Reworking a helical minibinder against a Clostridium celatum tetratricopeptide repeat protein

The starting design was a 63-residue minibinder that laid two helices and their connecting loop across a mostly helical surface of a tetratricopeptide repeat protein from Clostridium celatum. Every structure and binding effect here was computed, and none was measured.

Target sequence: MLKSGDYYADVVANYTKAEEYYNLAKPFVSKTDEIYYKLAMLDVHQEKFEDAIVDLEEAINVNSENENYYRALGTIYFNENDNEKALEFIRKAFMVNENDVLTLNNAACYYMIVEEDVWRAYANIESAYDDMPKELDEKTKATIIDNYNKIKKVYDVVANDSGAVITVPTLELVY

Starting binder: MSDKSEEEREAEIDKEINKILYLLAKLIEDTDPEDLYDPSIKAIRRLEKKLEKLREIKKKRKK

Predicted complex (target, then binder):
């Protein structure tokens, strides 16, 4: 049932059928937080952000120690222009797993876009860039590298001229 | 250049040390050391470790 849900989500892109199989799987799995997370990611793909938040809150209710759920909430709230909640959940994801390079990427983006804090942005994106696991998927890796290059360009300017005007680059948080 | 002098290699290490010290100073200005939820705390620790490694490399080259 889980593999059928993944097939319809990832291969066919039939999110209605993926959801049906994930709900059928729920009573047969011990890690039901992972089912709620899969459902939330289907909702994100369909831009059903209110439903995604509900599913992520259910995932957290089952397992409060998975940084993926807080990181996803942080990104949803950031994209909905709720900066206060975005930071709250970025910080929660970091507290759960300080080594999650995706969370460090998102923190760097937040510091640059919302706070224009080049120092904290660069330090965090450099950490994400340097510590990327080899098995990280190529799309996510490319996103972090692109953010790193853009933030580094701003950092290099400001570090050589403290009075430089900052142009905030286009950056991408990840789920 | 493959044929760097010992003086050029030491200067490169010193330049990297100075870059790290500058960034650390700026982070400390902006970061509350008691705010353990701030991801910048990890960034500070990573930079301190990089600095330690560079200083050890410098000591070994002088032996």
């Amino acid at each position: 049932m889980l593999k059928s849900g993944d097939y319809y989500a990832d291969v066919v892109a039939n999110y209605t059928k993926a959801e049906e199989y994930y709900n059928l799987a729920k009573p047969f799995v011990s890690k039901t937080d992972e089912i709620y997370y899969k459902l939330a990611m289907l909702d994100v793909h369909q831009e059903k952000f209110e439903d995604a938040i509900v599913d992520l809150e259910e995932a957290i209710n089952v397992n409060s120690e998975n940084e993926n759920y807080y990181r996803a909430l942080g990104t949803i709230y950031f994209n909905e222009n709720d900066n206060e909640k975005a930071l709250e959940f970025i910080r929660k994801a970091f507290m759960v797993n300080e080594n999650d390079v995706l969370t460090l990427n998102n923190a760097a983006c937040y510091y640059m876009i919302v706070e224009e804090d080049v120092w904290r942005a660069y330090a965090n994106i450099e950490s994400a860039y340097d510590d990327m696991p080899k098995e990280l998927d190529e799309k996510t890796k490319a996103t972090i590298i692109d953010n790193y290059n853009k933030i580094k360009k701003v950092y290099d300017v400001v570090a050589n001229d403290s009075g430089a005007v900052i142009t905030v680059p286009t950056l991408e948080l990840v789920y | 250049m493959s044929d760097k002098s010992e003086e050029e290699r030491e200067a490169e290490i010193d330049k990297e040390i100075n870059k790290i010290l500058y960034l650390l100073a700026k982070l400390i200005e902006d970061t509350d050391p008691e705010d353990l939820y701030d991801p910048s705390i990890k960034a500070i620790r990573r930079l301190e470790k990089k600095l330690e490694k560079l200083r050890e490399i410098k000591k070994k080259r002088k032996k």

The binder's first helix covered target Trp119, and its loop lay by target Arg91 and Met95. Its second helix ran from target Phe94 to an acidic patch formed by target Glu126, Asp130 and Asp131. Each trial made replacements in the parent, meaning the best binder so far.

Trial 1 combined Tyr22Phe and Lys26Leu in the first helix. Both original residues rested on target Trp119, and Tyr22 also reached target Ala159. Adding the pair was predicted to weaken binding. Both new side chains still met Trp119, but the Ala159 contact disappeared. Making this edge greasier apparently bought no extra packing.

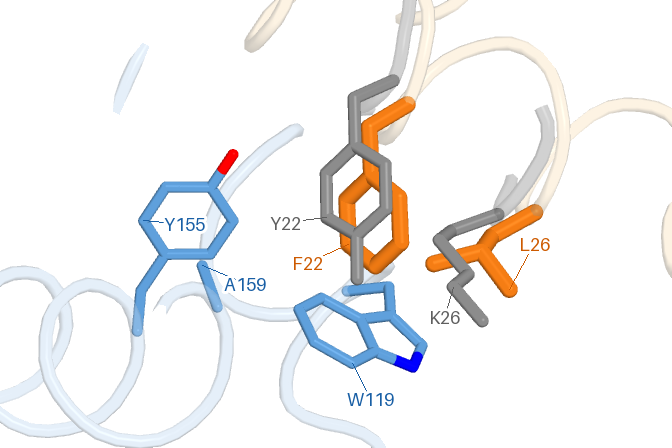
Tyr22Phe and Lys26Leu near target Trp119, Tyr155 and Ala159, with old side chains gray, new ones orange and target residues blue. The close-ups each come from a single predicted structure, whose polar contacts are dashed; some don't hold up in repeat predictions, and the text doesn't count them.

Trial 2 tried Pro39Leu and Ala43Asn in the second helix. Pro39 sat against target Phe94 and Ala107, and Ala43 against target Ala123. In the model, the pair appeared to impair binding severely. No reliable bound arrangement emerged. Both replacements added bulk where small residues fitted closely, so crowding was a plausible cause.

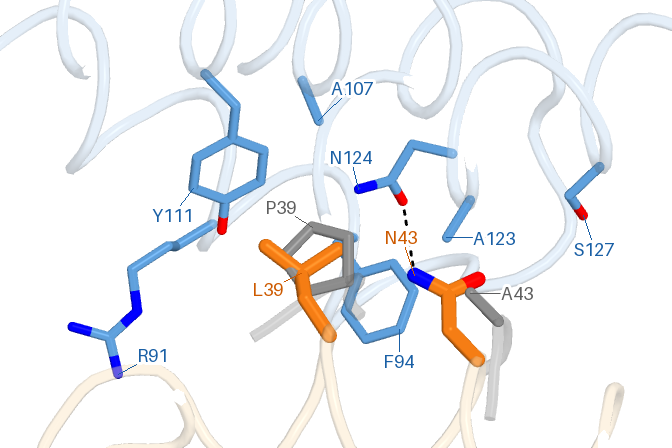
Pro39Leu and Ala43Asn among target Phe94, Ala107, Ala123 and their neighbors.

Trial 3 paired Asp35Glu with Arg46Thr. Loop residue Asp35 formed a salt bridge with target Arg91, while Arg46 lay on target Ser127 and bridged to target Asp130 and Asp131. This variant was predicted to bind far less tightly than the parent. Glu35 kept its bridge, but Thr46 had no lasting contact, suggesting that threonine was too short to reach the acidic patch.

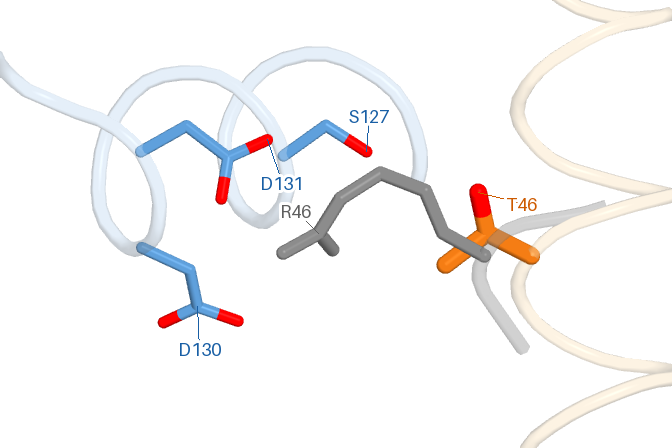
Arg46Thr beside target Ser127, Asp130 and Asp131.

Trial 4 made Leu36Tyr and Lys50Ile. Leu36, in the loop, only grazed target Phe94 and Met95, while Lys50 paired with target Glu126 and Asp130. Against the parent, the variant lost heavily on predicted binding. It could not be placed with confidence. Isoleucine cannot form lysine's salt bridges, though the bulky tyrosine may also have contributed.

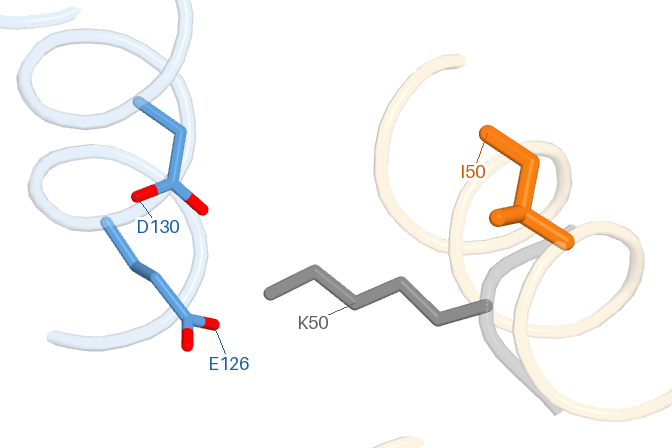
Lys50Ile near target Glu126 and Asp130, overlaid on the parent's pose.

Trial 5 introduced Ala43Ile and Lys50Pro, replacing the residue against target Ala123 and the lysine between target Glu126 and Asp130. Adding these was expected to make binding much weaker. The binder's position was again uncertain. Isoleucine may have crowded a close approach, while proline removed a charge and tends to disrupt the middle of a helix.

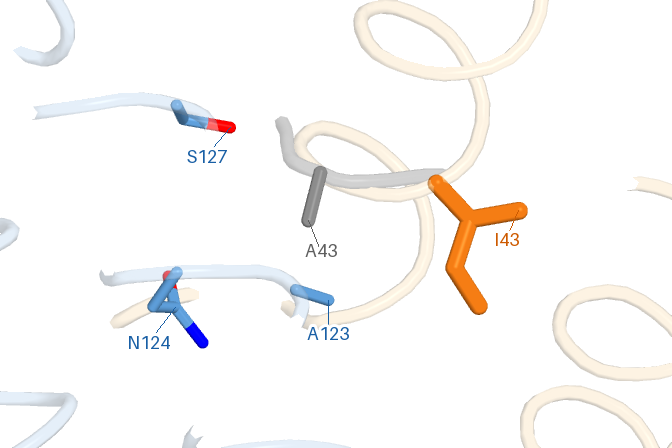
Ala43Ile near target Ala123, Asn124 and Ser127, overlaid on the parent's pose.

Trial 6 brought in Leu36Lys and Lys42Arg. Leu36 brushed target Phe94 and Met95, while Lys42 lay against target Phe94, Glu98 and Leu104 and hydrogen-bonded to target Asn99. The pair appeared to improve predicted binding, and the variant became the parent. Lys36 remained peripheral. Arg42 kept Phe94, Leu104 and Asn99, adding a hydrogen bond to the Glu98 backbone and a salt bridge to target Asp131. Arginine's broad, charged tip, which can serve several partners at once, was the likelier contributor.

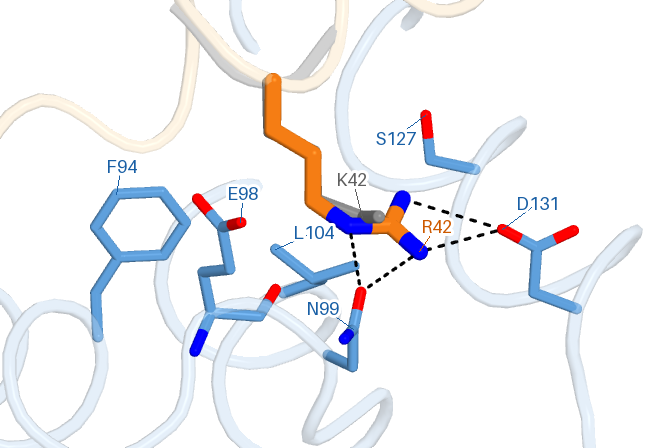
Lys42Arg among target Phe94, Glu98, Asn99, Leu104, Ser127 and Asp131.

Trial 7 combined Leu23Tyr and Arg46Ser. Leu23 nestled against target Trp119, Tyr122 and Ala123, and Arg46 engaged target Ser127, Asp130 and Asp131. The variant was modelled as binding far less tightly than the parent. Tyr23 added target Tyr155 and a hydrogen bond to the Ala123 backbone, but Ser46 lost touch with the target, and binder Lys50 lost its bridge to target Glu126. Weakening the hold on the acidic patch probably outweighed any gain.

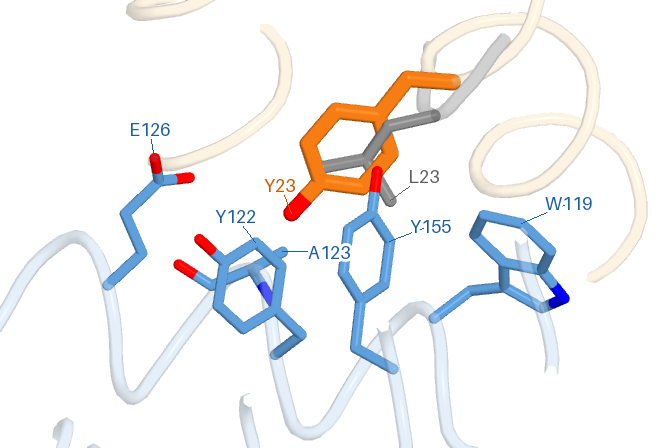
Leu23Tyr beside target Trp119, Tyr122, Ala123, Glu126 and Tyr155.

Trial 8 changed the loop with Lys36Trp and Tyr37Ile. Lys36 skimmed target Phe94 and Met95, and Tyr37 lay across target Arg91 and Met95. Against the parent, the pair lost by a wide margin in predicted binding. Trp36 only grazed Phe94, and Ile37 kept both partners. The contacts did not explain so large a drop.

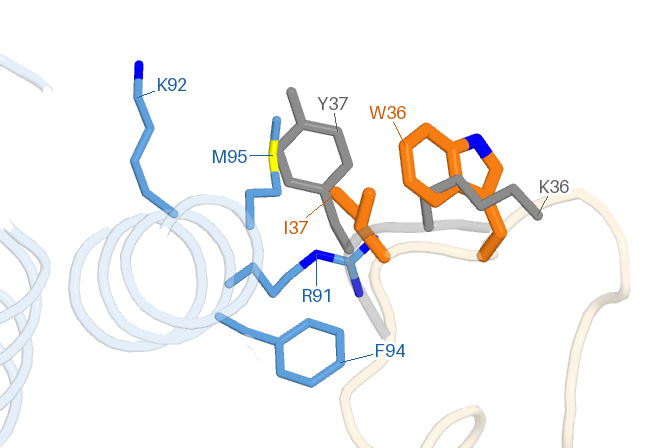
Lys36Trp and Tyr37Ile near target Arg91, Lys92, Phe94 and Met95.

Trial 9 tried Asp38Glu and Ser40Lys where the loop entered the second helix. Asp38 bonded to target Tyr111 and Arg120, and Ser40 to target Asn124. Adding both was predicted to weaken binding greatly. Glu38 kept Tyr111 but switched its salt bridge to target Arg91. Lys40 lost the Asn124 bond and sat against Arg120, where the two positive charges probably repelled each other.

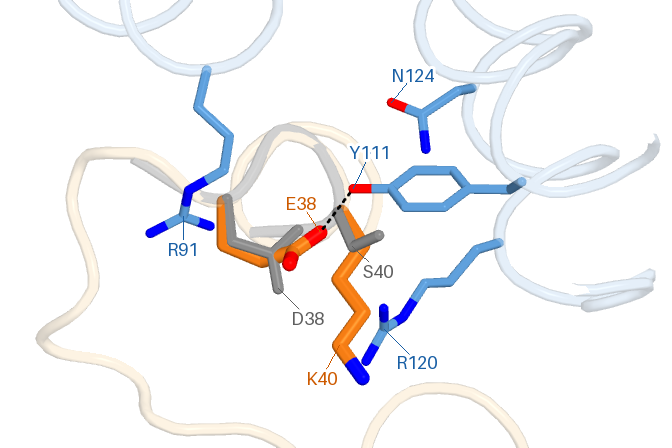
Asp38Glu and Ser40Lys near target Arg91, Tyr111, Arg120 and Asn124.

Trial 10 paired Lys19Arg with Ser40Asp. Lys19, in the first helix, scarcely reached target Tyr155, and Ser40 hydrogen-bonded to target Asn124. By the calculation, these appeared to improve binding, and both were carried forward. Arg19 packed and hydrogen-bonded against target Tyr122 and bridged to target Glu126. Asp40 retained Asn124 and added a salt bridge to target Arg120. Either new charge pair could have helped, despite losses elsewhere that included binder Asp38's bond to target Tyr111.

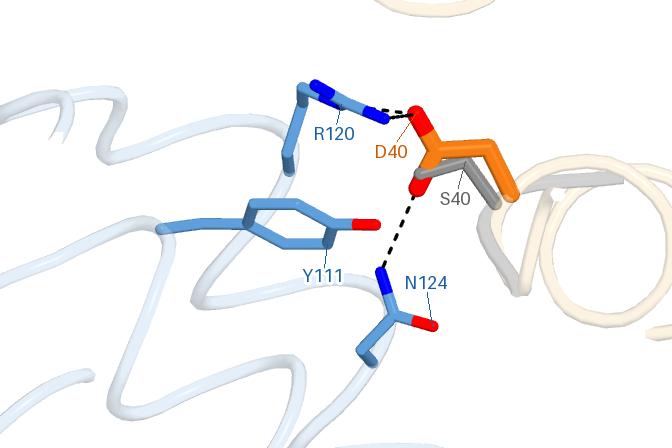
Ser40Asp beside target Tyr111, Arg120 and Asn124.

Trial 11 made Asp40Asn and Arg42Lys. Asp40 held target Arg120 and Asn124, while Arg42 stretched from target Phe94 and Leu104 to Glu98, Asn99 and Asp131. The variant was predicted to bind less tightly than the parent. Asn40 hydrogen-bonded to both partners but lacked the charge, and Lys42 gave up Asp131 and the Glu98 backbone bond. Losing a salt bridge at each position was a likely explanation.

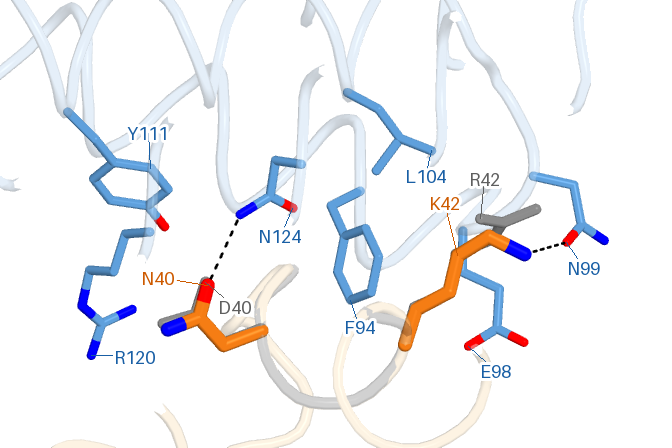
Asp40Asn and Arg42Lys with target Phe94, Glu98, Asn99, Arg120, Asn124 and nearby residues.

Trial 12 introduced Arg45His and Leu47Tyr in the second helix. Arg45 paired with target Glu98, and Leu47 lightly touched target Ala123 and Glu126. Against the parent, this was a large predicted loss. Tyr47 packed on both its neighbors and hydrogen-bonded to Glu126, but His45 made no stable contact. The shorter, mostly neutral histidine probably could not stand in for arginine, and Tyr47 may have disturbed binder Arg19, which lost its bond to target Tyr122.

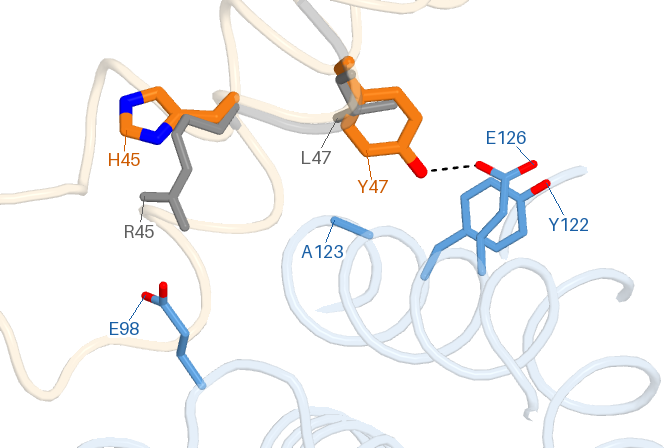
Arg45His and Leu47Tyr near target Glu98, Tyr122, Ala123 and Glu126.

Trial 13 combined Asp40Tyr and Lys50His. Asp40 bonded to target Arg120 and Asn124, and Lys50 to target Glu126 and Asp130. Adding the pair was expected to make binding far weaker. Tyr40 packed and hydrogen-bonded against target Tyr111 and Arg120, but the salt bridge and Asn124 bond were gone, and His50 fell out of contact. The new packing seemingly could not repay the lost charge pairs.

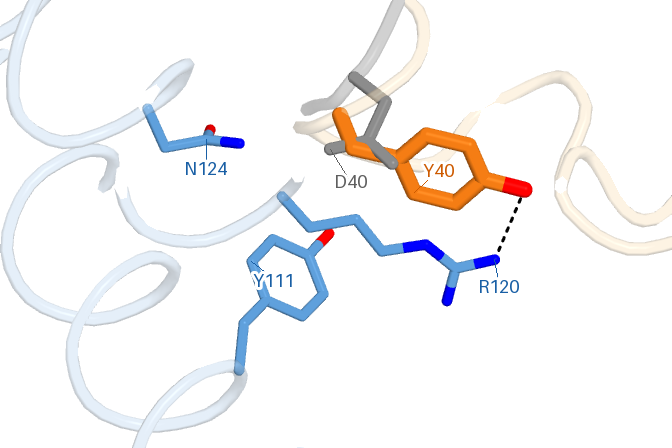
Asp40Tyr beside target Tyr111, Arg120 and Asn124.

Trial 14 tried Pro39Lys and Arg46Phe. Pro39 fitted against target Phe94 and Ala107, and Arg46 against target Ser127, Asp130 and Asp131. Computationally, the pair appeared to impair binding badly. No dependable complex was found. Lysine put a charge into a nonpolar spot, and phenylalanine offered the acids no hydrogen bond donor, so either could have been responsible.

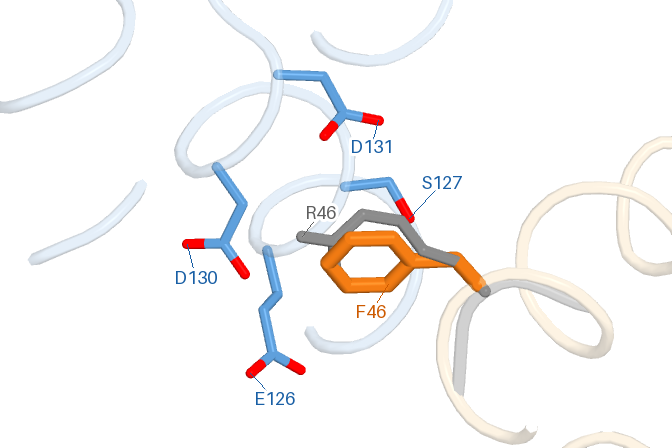
Arg46Phe near target Glu126, Ser127, Asp130 and Asp131, overlaid on the parent's pose.

Trial 15 paired Tyr37Lys with Arg42Lys. Tyr37 covered target Arg91 and Met95, and Arg42 linked the target's Phe94 region to Asp131. This variant was predicted to bind much less tightly than the parent. Lys42 again lacked the Asp131 bridge and Glu98 backbone bond. Lys37 kept both neighbors, but trading a flat ring for a positive charge beside Arg91 may have added to the cost.

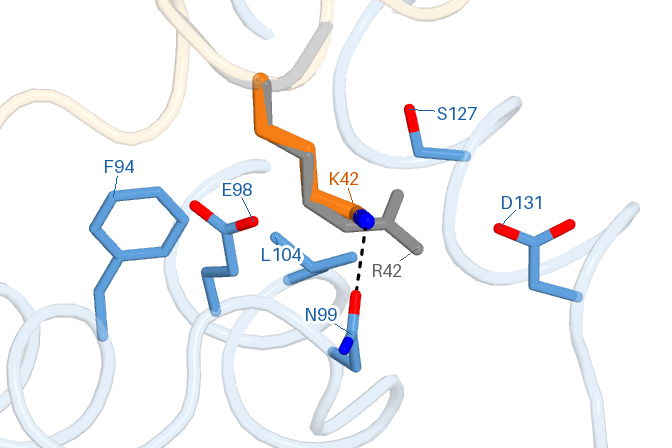
Arg42Lys among target Phe94, Glu98, Asn99, Leu104, Ser127 and Asp131.

Trial 16 made Tyr22Gln and Arg46Tyr. Tyr22 rested on target Trp119, while Arg46 lay on target Ser127 and bridged to target Asp130 and Asp131. Against the parent, the pair won on predicted binding and was kept. Gln22 still met Trp119. Tyr46 packed along target Glu126, Ser127 and Asp130 and hydrogen-bonded to both of those acids. This suggested that position 46 needed reach and a hydrogen bond donor more than a charge, although Gln22's share was not isolated.

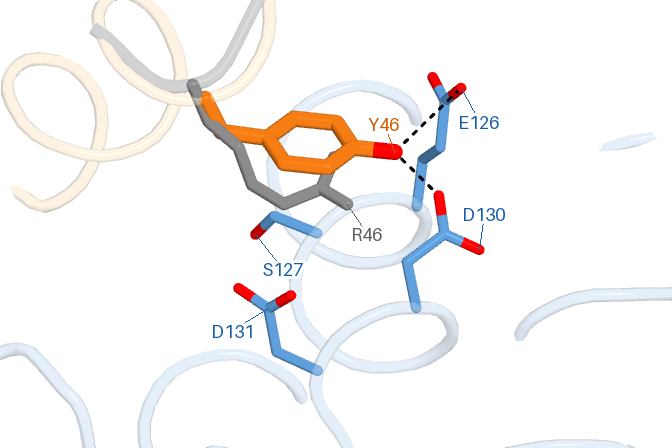
Arg46Tyr beside target Glu126, Ser127, Asp130 and Asp131.

Trial 17 introduced Lys15Phe and Pro39Ile. Lys15, in the first helix, had no consistent partner, and Pro39 sat on target Phe94 and Ala107. Adding them was predicted to weaken binding. Phe15 found no partner either, and Ile39 kept both contacts, but binder Asp35 lost its bridge to target Arg91. Proline suits the start of a helix, so removing it may have unsettled the adjoining loop.

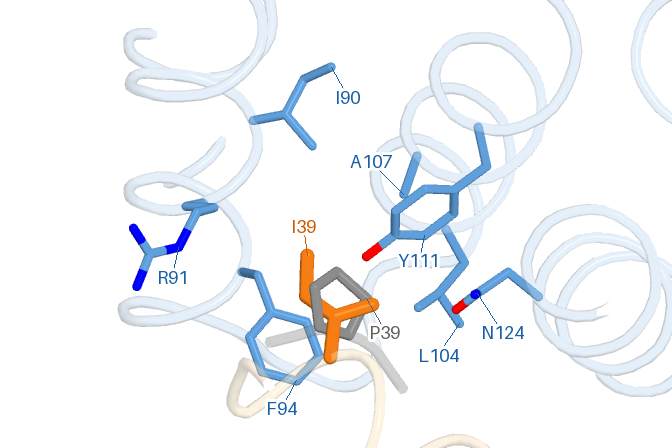
Pro39Ile among target Phe94, Ala107, Tyr111 and their neighbors.

Trial 18 combined Thr31Val with Pro39Ile. Loop residue Thr31 made no steady contact, while Pro39 touched target Phe94 and Ala107. The pair appeared to impair modelled binding. Val31 stayed off the target and Ile39 retained both partners, but binder Gln22 slipped from target Trp119 and binder Lys36 from target Met95. Both losses had also occurred in trial 17, pointing toward the shared isoleucine.

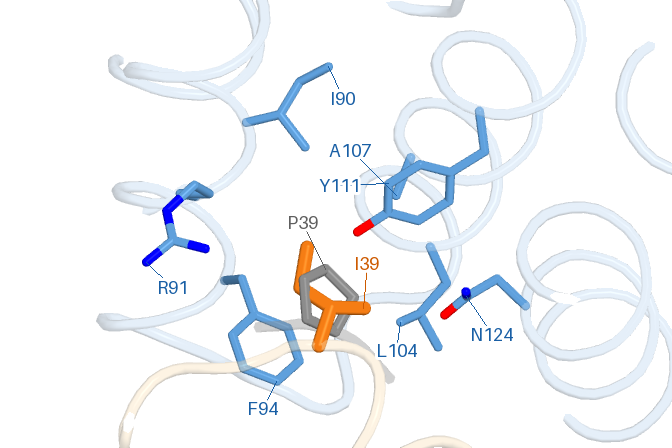
Pro39Ile with target Arg91, Phe94, Leu104, Ala107 and surrounding residues.

Trial 19 tried Tyr37Glu and Pro39Ile. Tyr37 now spanned target Arg91, Lys92 and Met95, and Pro39 met target Phe94 and Ala107. The variant was predicted to bind less tightly than the parent. Glu37 bridged to target Arg91 and Arg120, but the ring's packing and binder Asp35's bridge were lost. Ile39 traded Ala107 for target Tyr111. The new charge pairs apparently did not offset those changes.

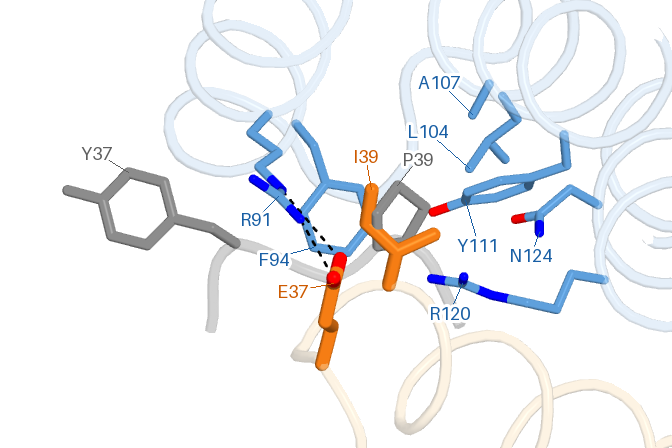
Tyr37Glu and Pro39Ile near target Arg91, Phe94, Ala107, Tyr111 and Arg120.

The best design overall came from trial 16 and carried Lys19Arg, Tyr22Gln, Leu36Lys, Ser40Asp, Lys42Arg and Arg46Tyr. Its interface was confidently modelled, and its predicted binding was far better than that of the starting design.

Final binder: MSDKSEEEREAEIDKEINRILQLLAKLIEDTDPEDKYDPDIRAIRYLEKKLEKLREIKKKRKK

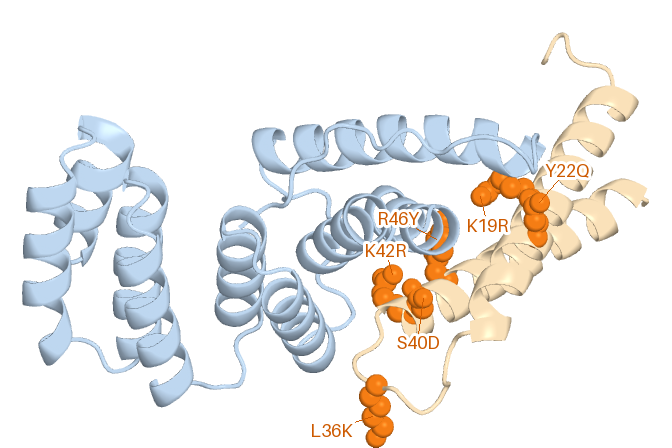
The whole final complex, with the target pale blue, the binder pale orange and side chains that differ from the start as orange spheres.

Since replacements always came in pairs, single-position preferences remained inferences. The predictions favored long hydrogen bond donors facing the target's acids: Arg19 at Glu126, Arg42 reaching Asp131, Arg45 at Glu98, and Tyr46 and Lys50 at Glu126 and Asp130. Facing the target's arginines, they favored binder Asp35 at Arg91 and Asp38 and Asp40 at Arg120. The favored packing came from binder Leu23 and Leu27 on target Trp119 and Ala123, Tyr37 over target Arg91 and Met95, and compact Pro39 and Ala43 against target Phe94 and Ala123, respectively. They argued against enlarging binder position 39 or 43, placing a positive charge at 40, giving up the ring at 37, using a short or purely nonpolar side chain at 46, or removing the charge at 45 or 50.